User: The target is a DUF2267 domain-containing protein from Kitasatospora.

Target sequence: MGVNTVDYPAFLASVRTAGGYEDNQGADQAVRTVLGVLGERLGAGSAENLAAQLPEPAAEYAVPEDDQQAAGWGIEEFLTRLADLGDTTVDEAAIDASAVLGTVAESIDGGELNAVLSRLPTGYADYFGHPELA

Starting antibody Fv, numbered sequentially along each chain: VH: QVQLQQSDAELVKPGASVKISCKASGYTRTRYGFHWAKQKPEQGLEWIGYIDPKNDKQKYNEKFKGKATLTADKSSSTAYMQLNSLTSEDSAVYFCKRLFDPHWGQGTTLTVSS VL: DIQMTQSPASLSVSVGETVTITCRASENIRYDLAWYQQKQGKSPQLLVYAAFVLADGVPSRFSGSGSGTQYSLKINSLQSEDFGSYYCQHDNYKIRTFGGGTRLEIK

The predicted pose of the binder on its target:
Amino acid sequence: MGVNTVDYPAFLASVRTAGGYEDNQGADQAVRTVLGVLGERLGAGSAENLAAQLPEPAAEYAVPEDDQQAAGWGIEEFLTRLADLGDTTVDEAAIDASAVLGTVAESIDGGELNAVLSRLPTGYADYFGHPELA
Amino acid sequence: QVQLQQSDAELVKPGASVKISCKASGYTRTRYGFHWAKQKPEQGLEWIGYIDPKNDKQKYNEKFKGKATLTADKSSSTAYMQLNSLTSEDSAVYFCKRLFDPHWGQGTTLTVSS
Amino acid sequence: DIQMTQSPASLSVSVGETVTITCRASENIRYDLAWYQQKQGKSPQLLVYAAFVLADGVPSRFSGSGSGTQYSLKINSLQSEDFGSYYCQHDNYKIRTFGGGTRLEIK
């Protein structure tokens, strides 16, 4: 259960606009890919805290399937993994990351955003639309 | 206004090959490549494979390796599927689709007549 | 590969009735499921993606639900244009598996 101020169709509409997707299905797959890789990067505990503020199915996308420990990826490896998983280029993955993470930042409270960013190295904050929060 | 226009129906003899085309138009951002699916009469849909014209990346359903060959032309936004060594089991309607596009091509009927 | 088992294979129903079609995946697919409608001689058309999100232009009498390995498509107050075949699909970049289909016919 998320914060309940945004349902998933509204979340998707924001992502679709930000990323320039031609339809909501493409936006949905970008959400799945970005949140899936982010969840692995954050590890199960941090990912679950984030997911608690996201609407379904985004909440489930964000939680690793295993009790995964946090990874150590910088933003360049994050984008490479997104591109690999989504069968696309790093440039397209960067657009996906910006669209999805920017929308996540608008959808969660500031305390949770700060908690997420505190676990990530420099470079991720730009994709959340908050380069000042590192 | 997005469209996927497939080539016309084909009637061919066993053992021949055929090449089916799928031309995309009206897309403003061409993120993903082309997928192909097969549907025999009164049967369900089977995924054949995928080709991304931007990086020439291809993936095939194992069942169709050796049967189908996917190619694409970036400049014309056209994908092609060649089906080899045709038998009556290849008689079907073949659809193309861009990944996550809600619209499919109109289908190309292939009849392999012995 | 993930197998999708769809039921029933066919239904004979009247306009105005409510219909439920189910799809079972051989493993947890975490909402990565789409529903398509196909009229005879036509291409499939997307109805639902992400298990429960209606595609653009699809009437609200259609709804998707489910999680894990069990998913359903419901059609409330069936209209004459709703007759045709319905397919579920596990919908992701790497693996594409269709259910066997459900033929919805006029009683």
């Amino acid at each position: 259960m998320g914060v309940n101020t945004v349902d998933y169709p509204a979340f998707l509409a924001s992502v679709r606009t930000a990323g320039g997707y031609e339809d909501n299905q493409g936006a949905d797959q970008a959400v799945r890919t970005v949140l899936g890789v982010l969840g692995e990067r954050l590890g199960a505990g941090s990912a679950e805290n984030l997911a608690a503020q996201l609407p379904e199915p985004a909440a489930e996308y964000a939680v690793p399937e295993d009790d995964q420990q946090a990874a150590g990826w910088g933003i360049e490896e994050f984008l490479t993994r997104l591109a690999d998983l989504g069968d696309t280029t790093v440039d397209e993955a960067a657009i996906d990351a910006s669209a999805v993470l920017g929308t996540v930042a608008e959808s969660i409270d500031g305390g949770e955003l700060n908690a997420v960013l505190s676990r990530l190295p420099t470079g991720y904050a730009d994709y959340f639309g908050h380069p000042e929060l590192a | 206004q997005v469209q996927l226009q497939q080539s016309d129906a084909e009637l061919v003899k066993p053992g021949a090959s055929v090449k089916i085309s799928c031309k995309a138009s009206g897309y403003t951002r061409t993120r993903y490549g082309f997928h192909w699916a097969k549907q025999k009469p009164e049967q369900g849909l089977e995924w054949i494979g995928y080709i991304d014209p931007k990086n020439d990346k291809q993936k095939y359903n194992e069942k169709f390796k050796g049967k189908a060959t996917l190619t694409a032309d970036k400049s014309s936004s056209t994908a092609y599927m060649q089906l080899n060594s045709l038998t009556s089991e290849d008689s079907a309607v073949y659809f193309c689709k861009r990944l996550f596009d809600p619209h499919w091509g109109q289908g190309t009927t292939l009849t392999v007549s012995s | 590969d993930i197998q999708m088992t769809q039921s029933p294979a066919s239904l004979s129903v009247s306009v105005g009735e409510t219909v439920t079609i189910t799809c079972r995946a051989s493993e947890n697919i975490r909402y990565d499921l789409a529903w398509y409608q196909q009229k005879q001689g036509k291409s499939p058309q997307l109805l639902v993606y992400a298990a429960f999100v209606l595609a653009d232009g699809v009437p609200s009498r259609f709804s998707g639900s489910g999680s894990g390995t069990q998913y359903s498509l419901k059609i409330n107050s069936l209209q004459s244009e709703d007759f045709g075949s319905y397919y579920c699909q596990h919908d992701n970049y790497k693996i594409r598996t269709f259910g066997g289909g459900t033929r919805l016919e006029i009683k």

Model: The structures and binding effects here all come from computation, with nothing measured.

User: Heavy Tyr32, in CDR-H1, has no lasting contact with the target. What does heavy Y32S do?

Model: Predicted affinity is essentially unchanged, so the starting design remains the reference. Serine makes no lasting contact either, which suggests the ring contributes little.

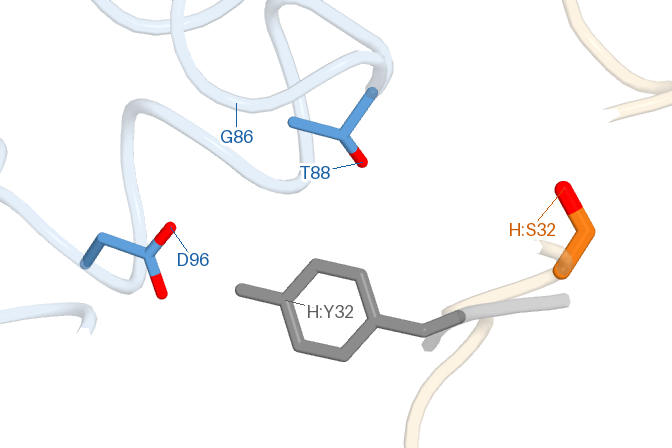
Heavy Y32S near target Gly86, Thr88 and Asp96, with the old side chain gray, the new one orange and target residues blue. Only one of the repeated predictions is pictured each time, with dashes for its possible hydrogen bonds; some don't hold up in repeat predictions, and the text doesn't count them.

User: And heavy Y27N? That CDR-H1 tyrosine only grazes target Glu22.

Model: Predicted affinity falls, and the mutation is dropped. Asparagine grazes Glu22 too, so the contacts don't explain the loss. The ring may help hold the loop's shape.

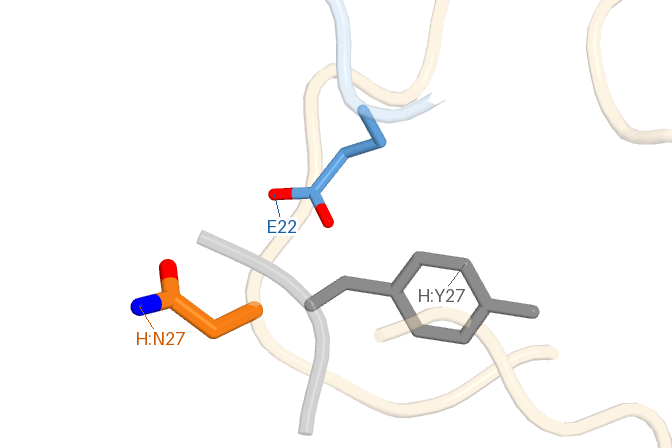
Heavy Y27N beside target Glu22.

User: What about heavy R29Y + heavy F100M + light Y31N? Heavy Arg29 forms salt bridges with target Glu92 and Asp96, heavy Phe100 rests on target Gln29, and light Tyr31 lies against target Pro57 and Glu60.

Model: This mutant is expected to be a far weaker binder, so the reference stands. It cannot be placed reliably, leaving its contacts unknown. Removing a positive charge and two contacting rings may be too much together.

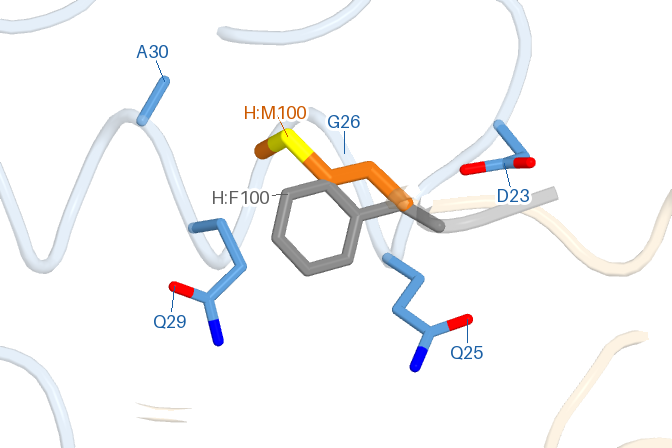
Heavy F100M, laid onto the earlier design's pose, near target Gln25, Gly26 and Gln29.

User: How does heavy T30D + heavy F100P + light R96N fare? Of the old residues, only heavy Phe100, in CDR-H3, stays in touch with the target, at Gln29.

Model: It comes out ahead in the prediction and becomes the reference. Heavy Pro100 sits against target Gln25 and Gln29, while the other new residues stay clear. Light Tyr93 also gains a hydrogen bond to the target Gln29 backbone. Proline may stiffen the loop against this helix, though no mutation can be credited alone.

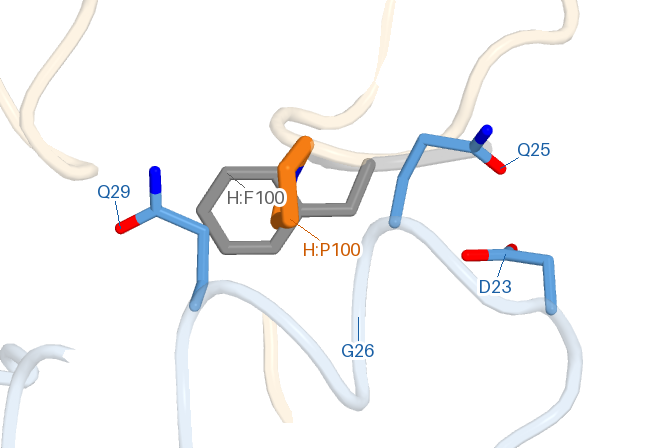
Heavy F100P near target Asp23, Gln25, Gly26 and Gln29.

User: Consider heavy Y50A + light Y49W + light F52I. Heavy Tyr50 hydrogen-bonds to target Asp87. Light Tyr49, in the framework, covers target Leu12, Asn24, Gln25 and Asp28, and light Phe52 meets target Glu56 and Pro57.

Model: The combination is computed to be unfavorable and is set aside. Light Trp49 extends to target Tyr8, but light Ile52 loses Pro57 and heavy Ala50 cannot bond to Asp87. The missing hydroxyl is one plausible cost.

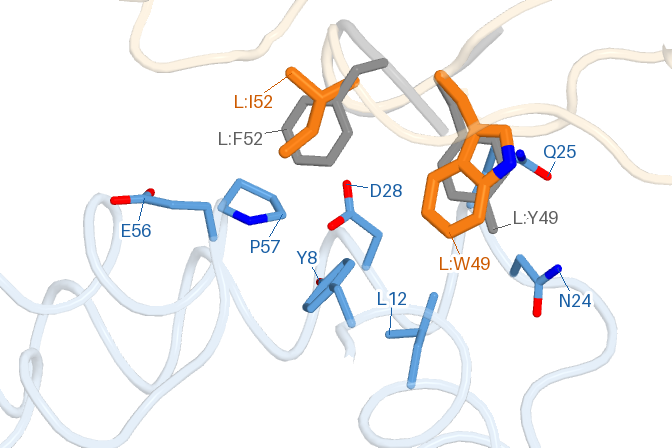
Light Y49W and light F52I near target Tyr8, Gln25, Glu56 and Pro57.

User: What happens with heavy T28S + heavy D52N + light K94R? Heavy Thr28 hydrogen-bonds to target Glu22, and heavy Asp52 sits close to the equally negative target Asp87. Light Lys94 touches that aspartate and bonds to the target Asp84 backbone.

Model: Predicted affinity rises, making this the reference. Heavy Ser28 keeps Glu22 and adds a bond to the target Gly20 backbone. Heavy Asn52 hydrogen-bonds to Asp87, and light Arg94 forms a salt bridge with it. Replacing repulsion with attraction there probably helps, though the individual shares are unknown.

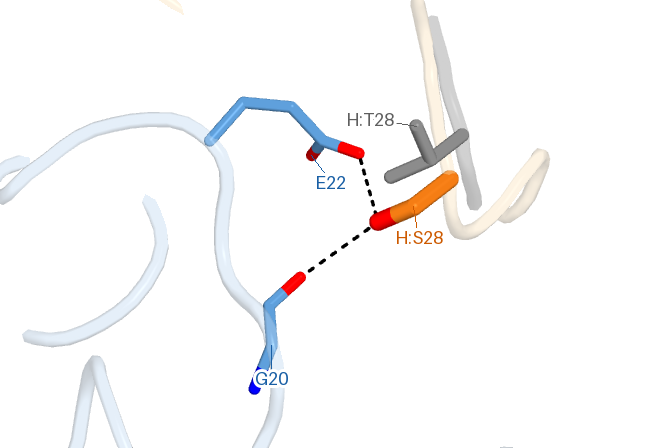
Heavy T28S beside target Gly20 and Glu22.

User: And heavy R31Y + heavy P100G + light V53D? Heavy Arg31 leans on target Glu92 and pairs with Asp96, heavy Pro100 contacts target Gln25, Gly26 and Gln29, and light Val53 meets target Tyr8.

Model: They are predicted to destabilize the complex severely, and none is kept. All the replacements merely skim the target. Tyrosine cannot supply the salt bridge, glycine probably loosens the loop, and aspartate is a poor nonpolar partner for Tyr8.

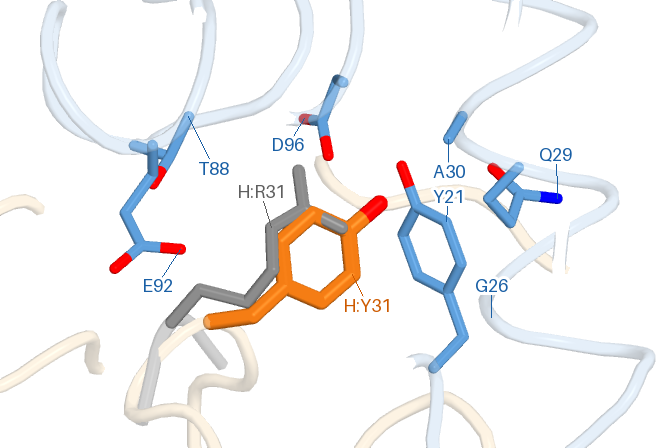
Heavy R31Y near target Thr88, Glu92 and Asp96.

User: What of heavy Y32W + heavy P102L + light A50R? Heavy Tyr32 brushes target Tyr21, Glu22 and Gly26, heavy Pro102 rests on target Asp23 and Gln25, and light Ala50 just reaches target Asp28, Pro57 and Tyr61.

Model: The prediction is about level, so the reference stays. Heavy Trp32 settles against target Gly26 and Gln29, while heavy Leu102 largely pulls away. Light Arg50 pairs with Asp28 and bonds to Tyr61, but nears the positive target Arg32. Gains and losses may cancel.

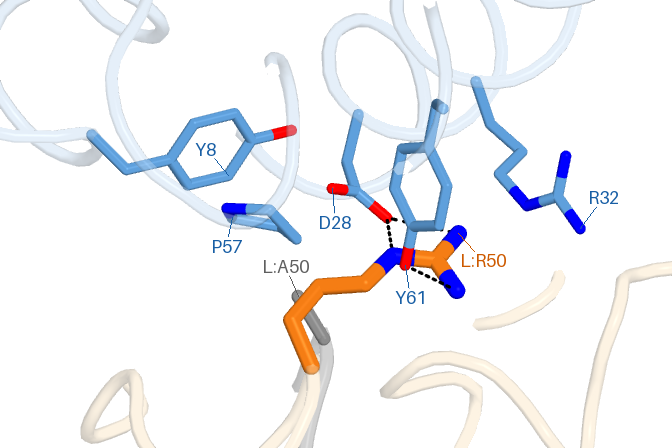
Light A50R among target Asp28, Arg32, Pro57 and Tyr61.

User: Does light F52L matter? The CDR-L2 ring lies against target Glu56 and Pro57.

Model: Predicted affinity hardly moves, and phenylalanine stays. Leucine loses both contacts, while light Tyr31 gains a hydrogen bond to Glu56. Either that compensates or the ring adds little.

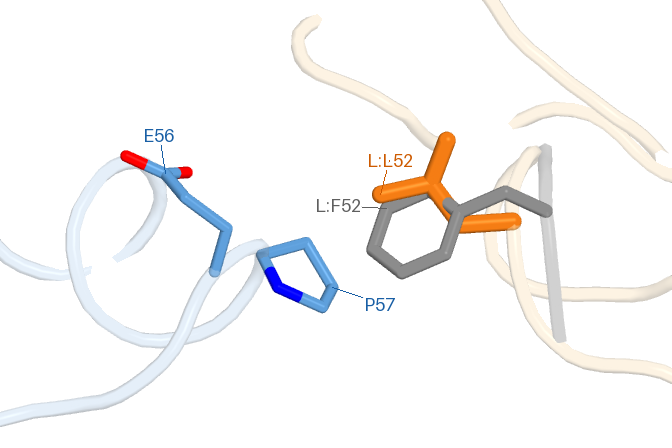
Light F52L beside target Glu56 and Pro57.

User: How about heavy G26S + heavy N55R + light I29W? Heavy Asn55 hydrogen-bonds to target Asp87, while heavy Gly26 and light Ile29 graze target Glu22 and Arg32, respectively.

Model: This mutant comes out far behind in the prediction and is discarded. Heavy Arg55 gains a salt bridge to target Asp84, but the other new residues make no lasting contact. Hydrogen bonds also disappear from the heavy Ser28 backbone to Glu22 and from light Asp32 to target Gln29. The serine or bulky tryptophan may distort its loop.

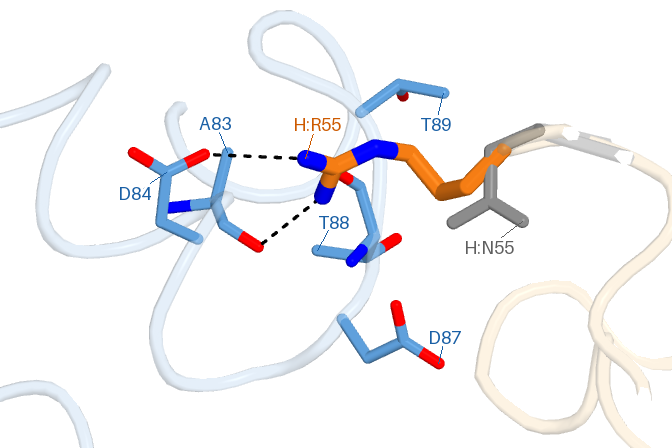
Heavy N55R near target Ala83, Asp84, Asp87 and Thr88.

User: Light Asp32, in CDR-L1, hydrogen-bonds to target Gln29 and forms a salt bridge with target Arg32. What does light D32V do?

Model: The mutant is expected to be a stronger binder and becomes the reference. Valine gives up both polar interactions yet still nestles against target Arg32, which gains a hydrogen bond from the light Asp91 backbone. Stripping water from the aspartate may have cost more than its bonds repaid.

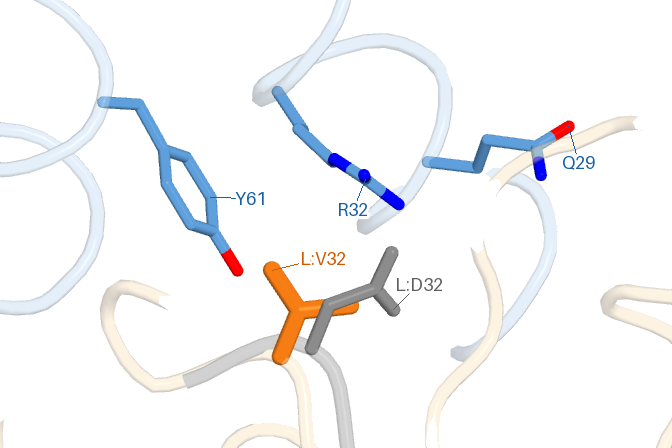
Light D32V near target Gln29, Arg32 and Tyr61.

User: And heavy G26K + light V32Y + light Y93Q? Heavy Gly26 skims target Glu22, and light Val32 touches target Arg32. Light Tyr93 lies against target Gln29, Arg32, Leu85 and Gly86 and hydrogen-bonds to Thr33.

Model: Predicted affinity falls sharply, so the reference holds. Light Tyr32 additionally reaches target Tyr61, but light Gln93 only brushes its site and heavy Lys26 makes no lasting contact. Losing the ring at light 93 is a likely contributor, and replacing the glycine again coincides with losing the heavy Ser28 backbone bond.

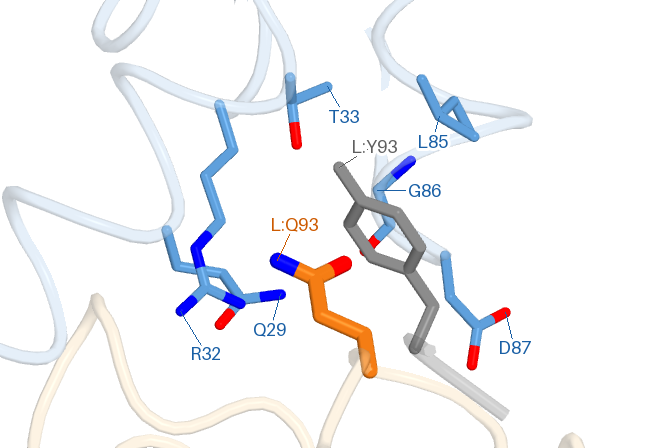
Light Y93Q near target Gln29, Thr33, Leu85 and Gly86.

User: What about light Y49N alone? The tyrosine covers target Leu12, Asn24, Gln25 and Asp28.

Model: It is computed to be roughly neutral and is not adopted. Asparagine retains only Gln25, now with a hydrogen bond, while light Asp56 and Asp91 gain salt bridges to target Arg16 and Arg32, respectively. These may offset the lost coverage.

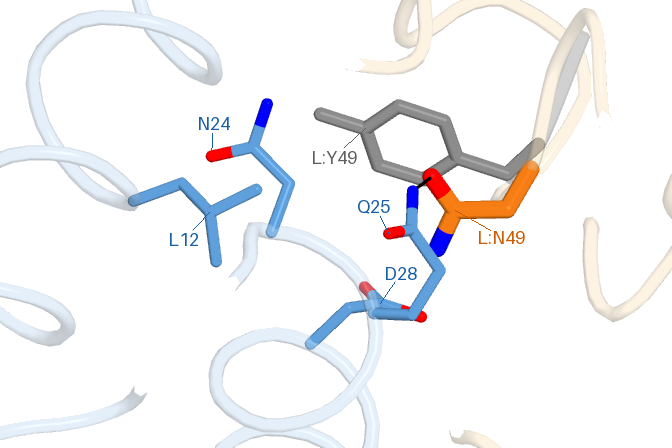
Light Y49N near target Leu12, Asn24, Gln25 and Asp28.

User: And light Y93P alone? That CDR-L3 tyrosine spans target Gln29, Arg32, Thr33, Leu85 and Gly86.

Model: It is predicted to destabilize the complex, so tyrosine stays. Proline keeps only Gly86, and neighboring light Asp91 and Asn92 lose hydrogen bonds to target Gln29 and Arg32. Tyrosine's reach and hydroxyl probably matter, though proline may also bend the loop.

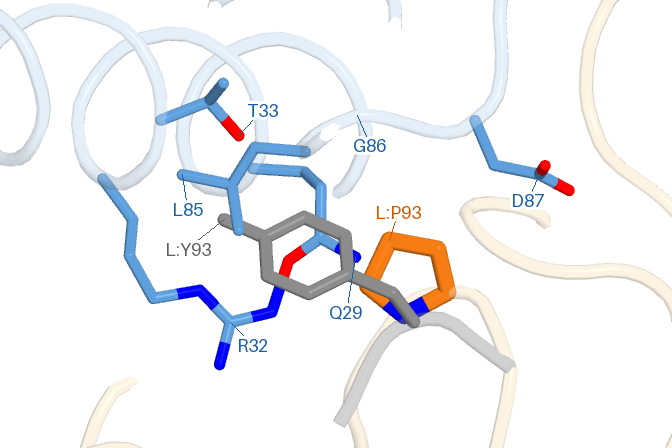
Light Y93P near target Arg32, Thr33, Leu85 and Gly86.

User: How does light R30S + light V32N + light F52D compare? Light Arg30 forms salt bridges with target Glu60 and Glu65 and bonds to the Glu60 and Val63 backbones. Light Val32 touches target Arg32, and light Phe52 meets target Glu56 and Pro57.

Model: The set is computed to be highly unfavorable and is dropped. Light Ser30 has only a backbone bond to target Arg32, light Asn32 adds a bond to target Gln29, and light Asp52 loses contact. Removing a positive charge and adding a negative one near these glutamates likely hurts.

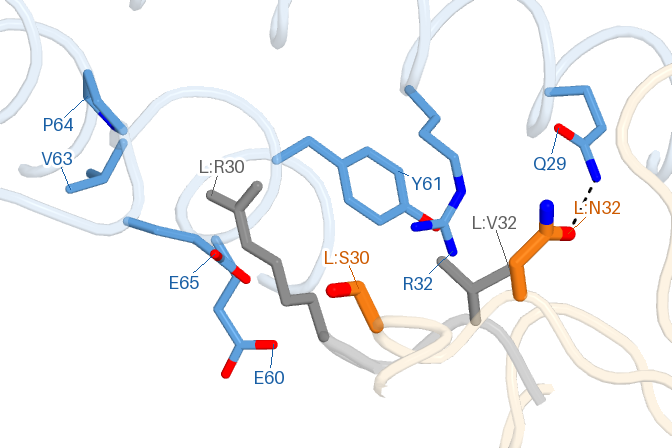
Light R30S and light V32N near target Gln29, Arg32, Glu60 and Glu65.

User: What follows from heavy Y32F + light N92L + light Y93H? Heavy Tyr32 grazes target Gly26 and Gln29, light Asn92 hydrogen-bonds to target Arg32, and light Tyr93 reaches from target Gln29 and Thr33 across to Leu85 and Gly86.

Model: A much weaker binder is expected, leaving the reference unchanged. Heavy Phe32 rests on target Tyr21 and Gly26, but light Leu92 loses the hydrogen bond and light His93 disengages. Since heavy 32 tolerates other replacements, the CDR-L3 mutations are the likelier cause.

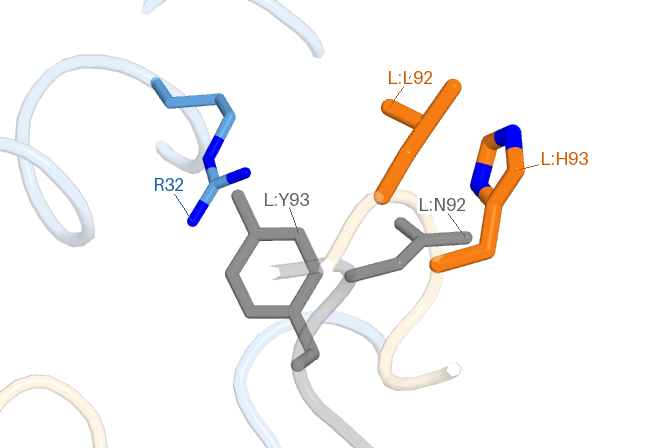
Light Y93H and light N92L near target Arg32, with the old binder laid onto the new pose.

User: And heavy R31H + heavy Y50R + light R30W? Heavy Arg31 pairs with target Glu92 and Asp96, heavy Tyr50 bonds to target Asp87, and light Arg30 pairs with target Glu60 and Glu65.

Model: Predicted affinity falls steeply, and these are not kept. Heavy His31 only skims its partners, and light Trp30 merely leans on Glu60. Heavy Arg50 gains a salt bridge to Asp87, but heavy Asn52 and Asn55 lose their bonds there. The new pairing apparently cannot repay the losses.

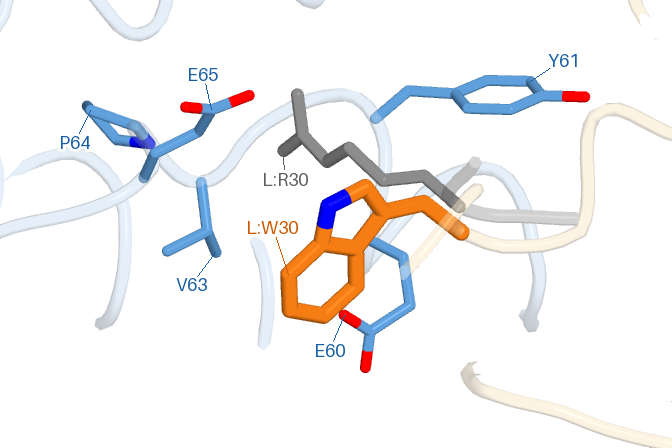
Light R30W near target Glu60, Val63 and Glu65.

User: Which design is best overall, and what does this target want?

Model: The best carries heavy T28S + T30D + D52N + F100P and light D32V + K94R + R96N. It comes out far ahead of the start in the prediction, with a confidently modelled interface.

Its sequence: VH: QVQLQQSDAELVKPGASVKISCKASGYSRDRYGFHWAKQKPEQGLEWIGYINPKNDKQKYNEKFKGKATLTADKSSSTAYMQLNSLTSEDSAVYFCKRLPDPHWGQGTTLTVSS VL: DIQMTQSPASLSVSVGETVTITCRASENIRYVLAWYQQKQGKSPQLLVYAAFVLADGVPSRFSGSGSGTQYSLKINSLQSEDFGSYYCQHDNYRINTFGGGTRLEIK

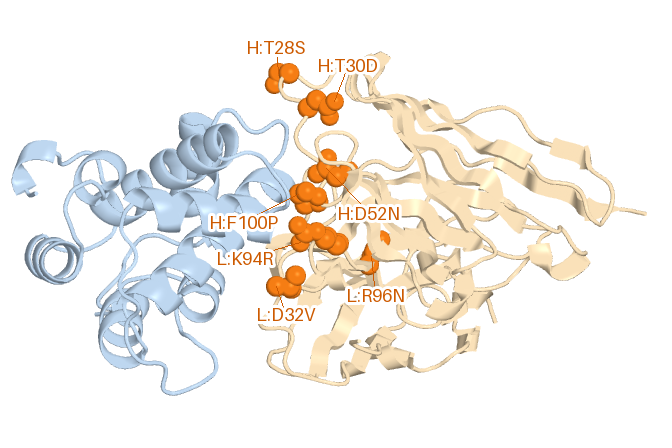
The whole final complex, with the target pale blue, the binder pale orange and side chains differing from the start as orange spheres.

The predictions favor arginines facing the target's acidic patches: heavy 29 and 31 at Glu92 and Asp96, light 30 at Glu60 and Glu65, and light 94 at Asp87. Around Asp87 they also favor neutral hydrogen-bond donors, namely heavy Tyr50, Asn52 and Asn55. Heavy Ser28 bonds to target Glu22, and heavy Pro100 fits against target Gln25 and Gln29. These preferences rest on combined mutations, so each is tentative.

Single mutations give firmer support to tyrosine at light 93, valine over aspartate at light 32, and tyrosine at heavy 27 despite its slight contact. Heavy 32, light 49 and light 52 appear more tolerant.

The predictions argue against removing the interface arginines, shrinking light Tyr93, placing a negative charge beside target Asp87, or assuming that every added salt bridge helps.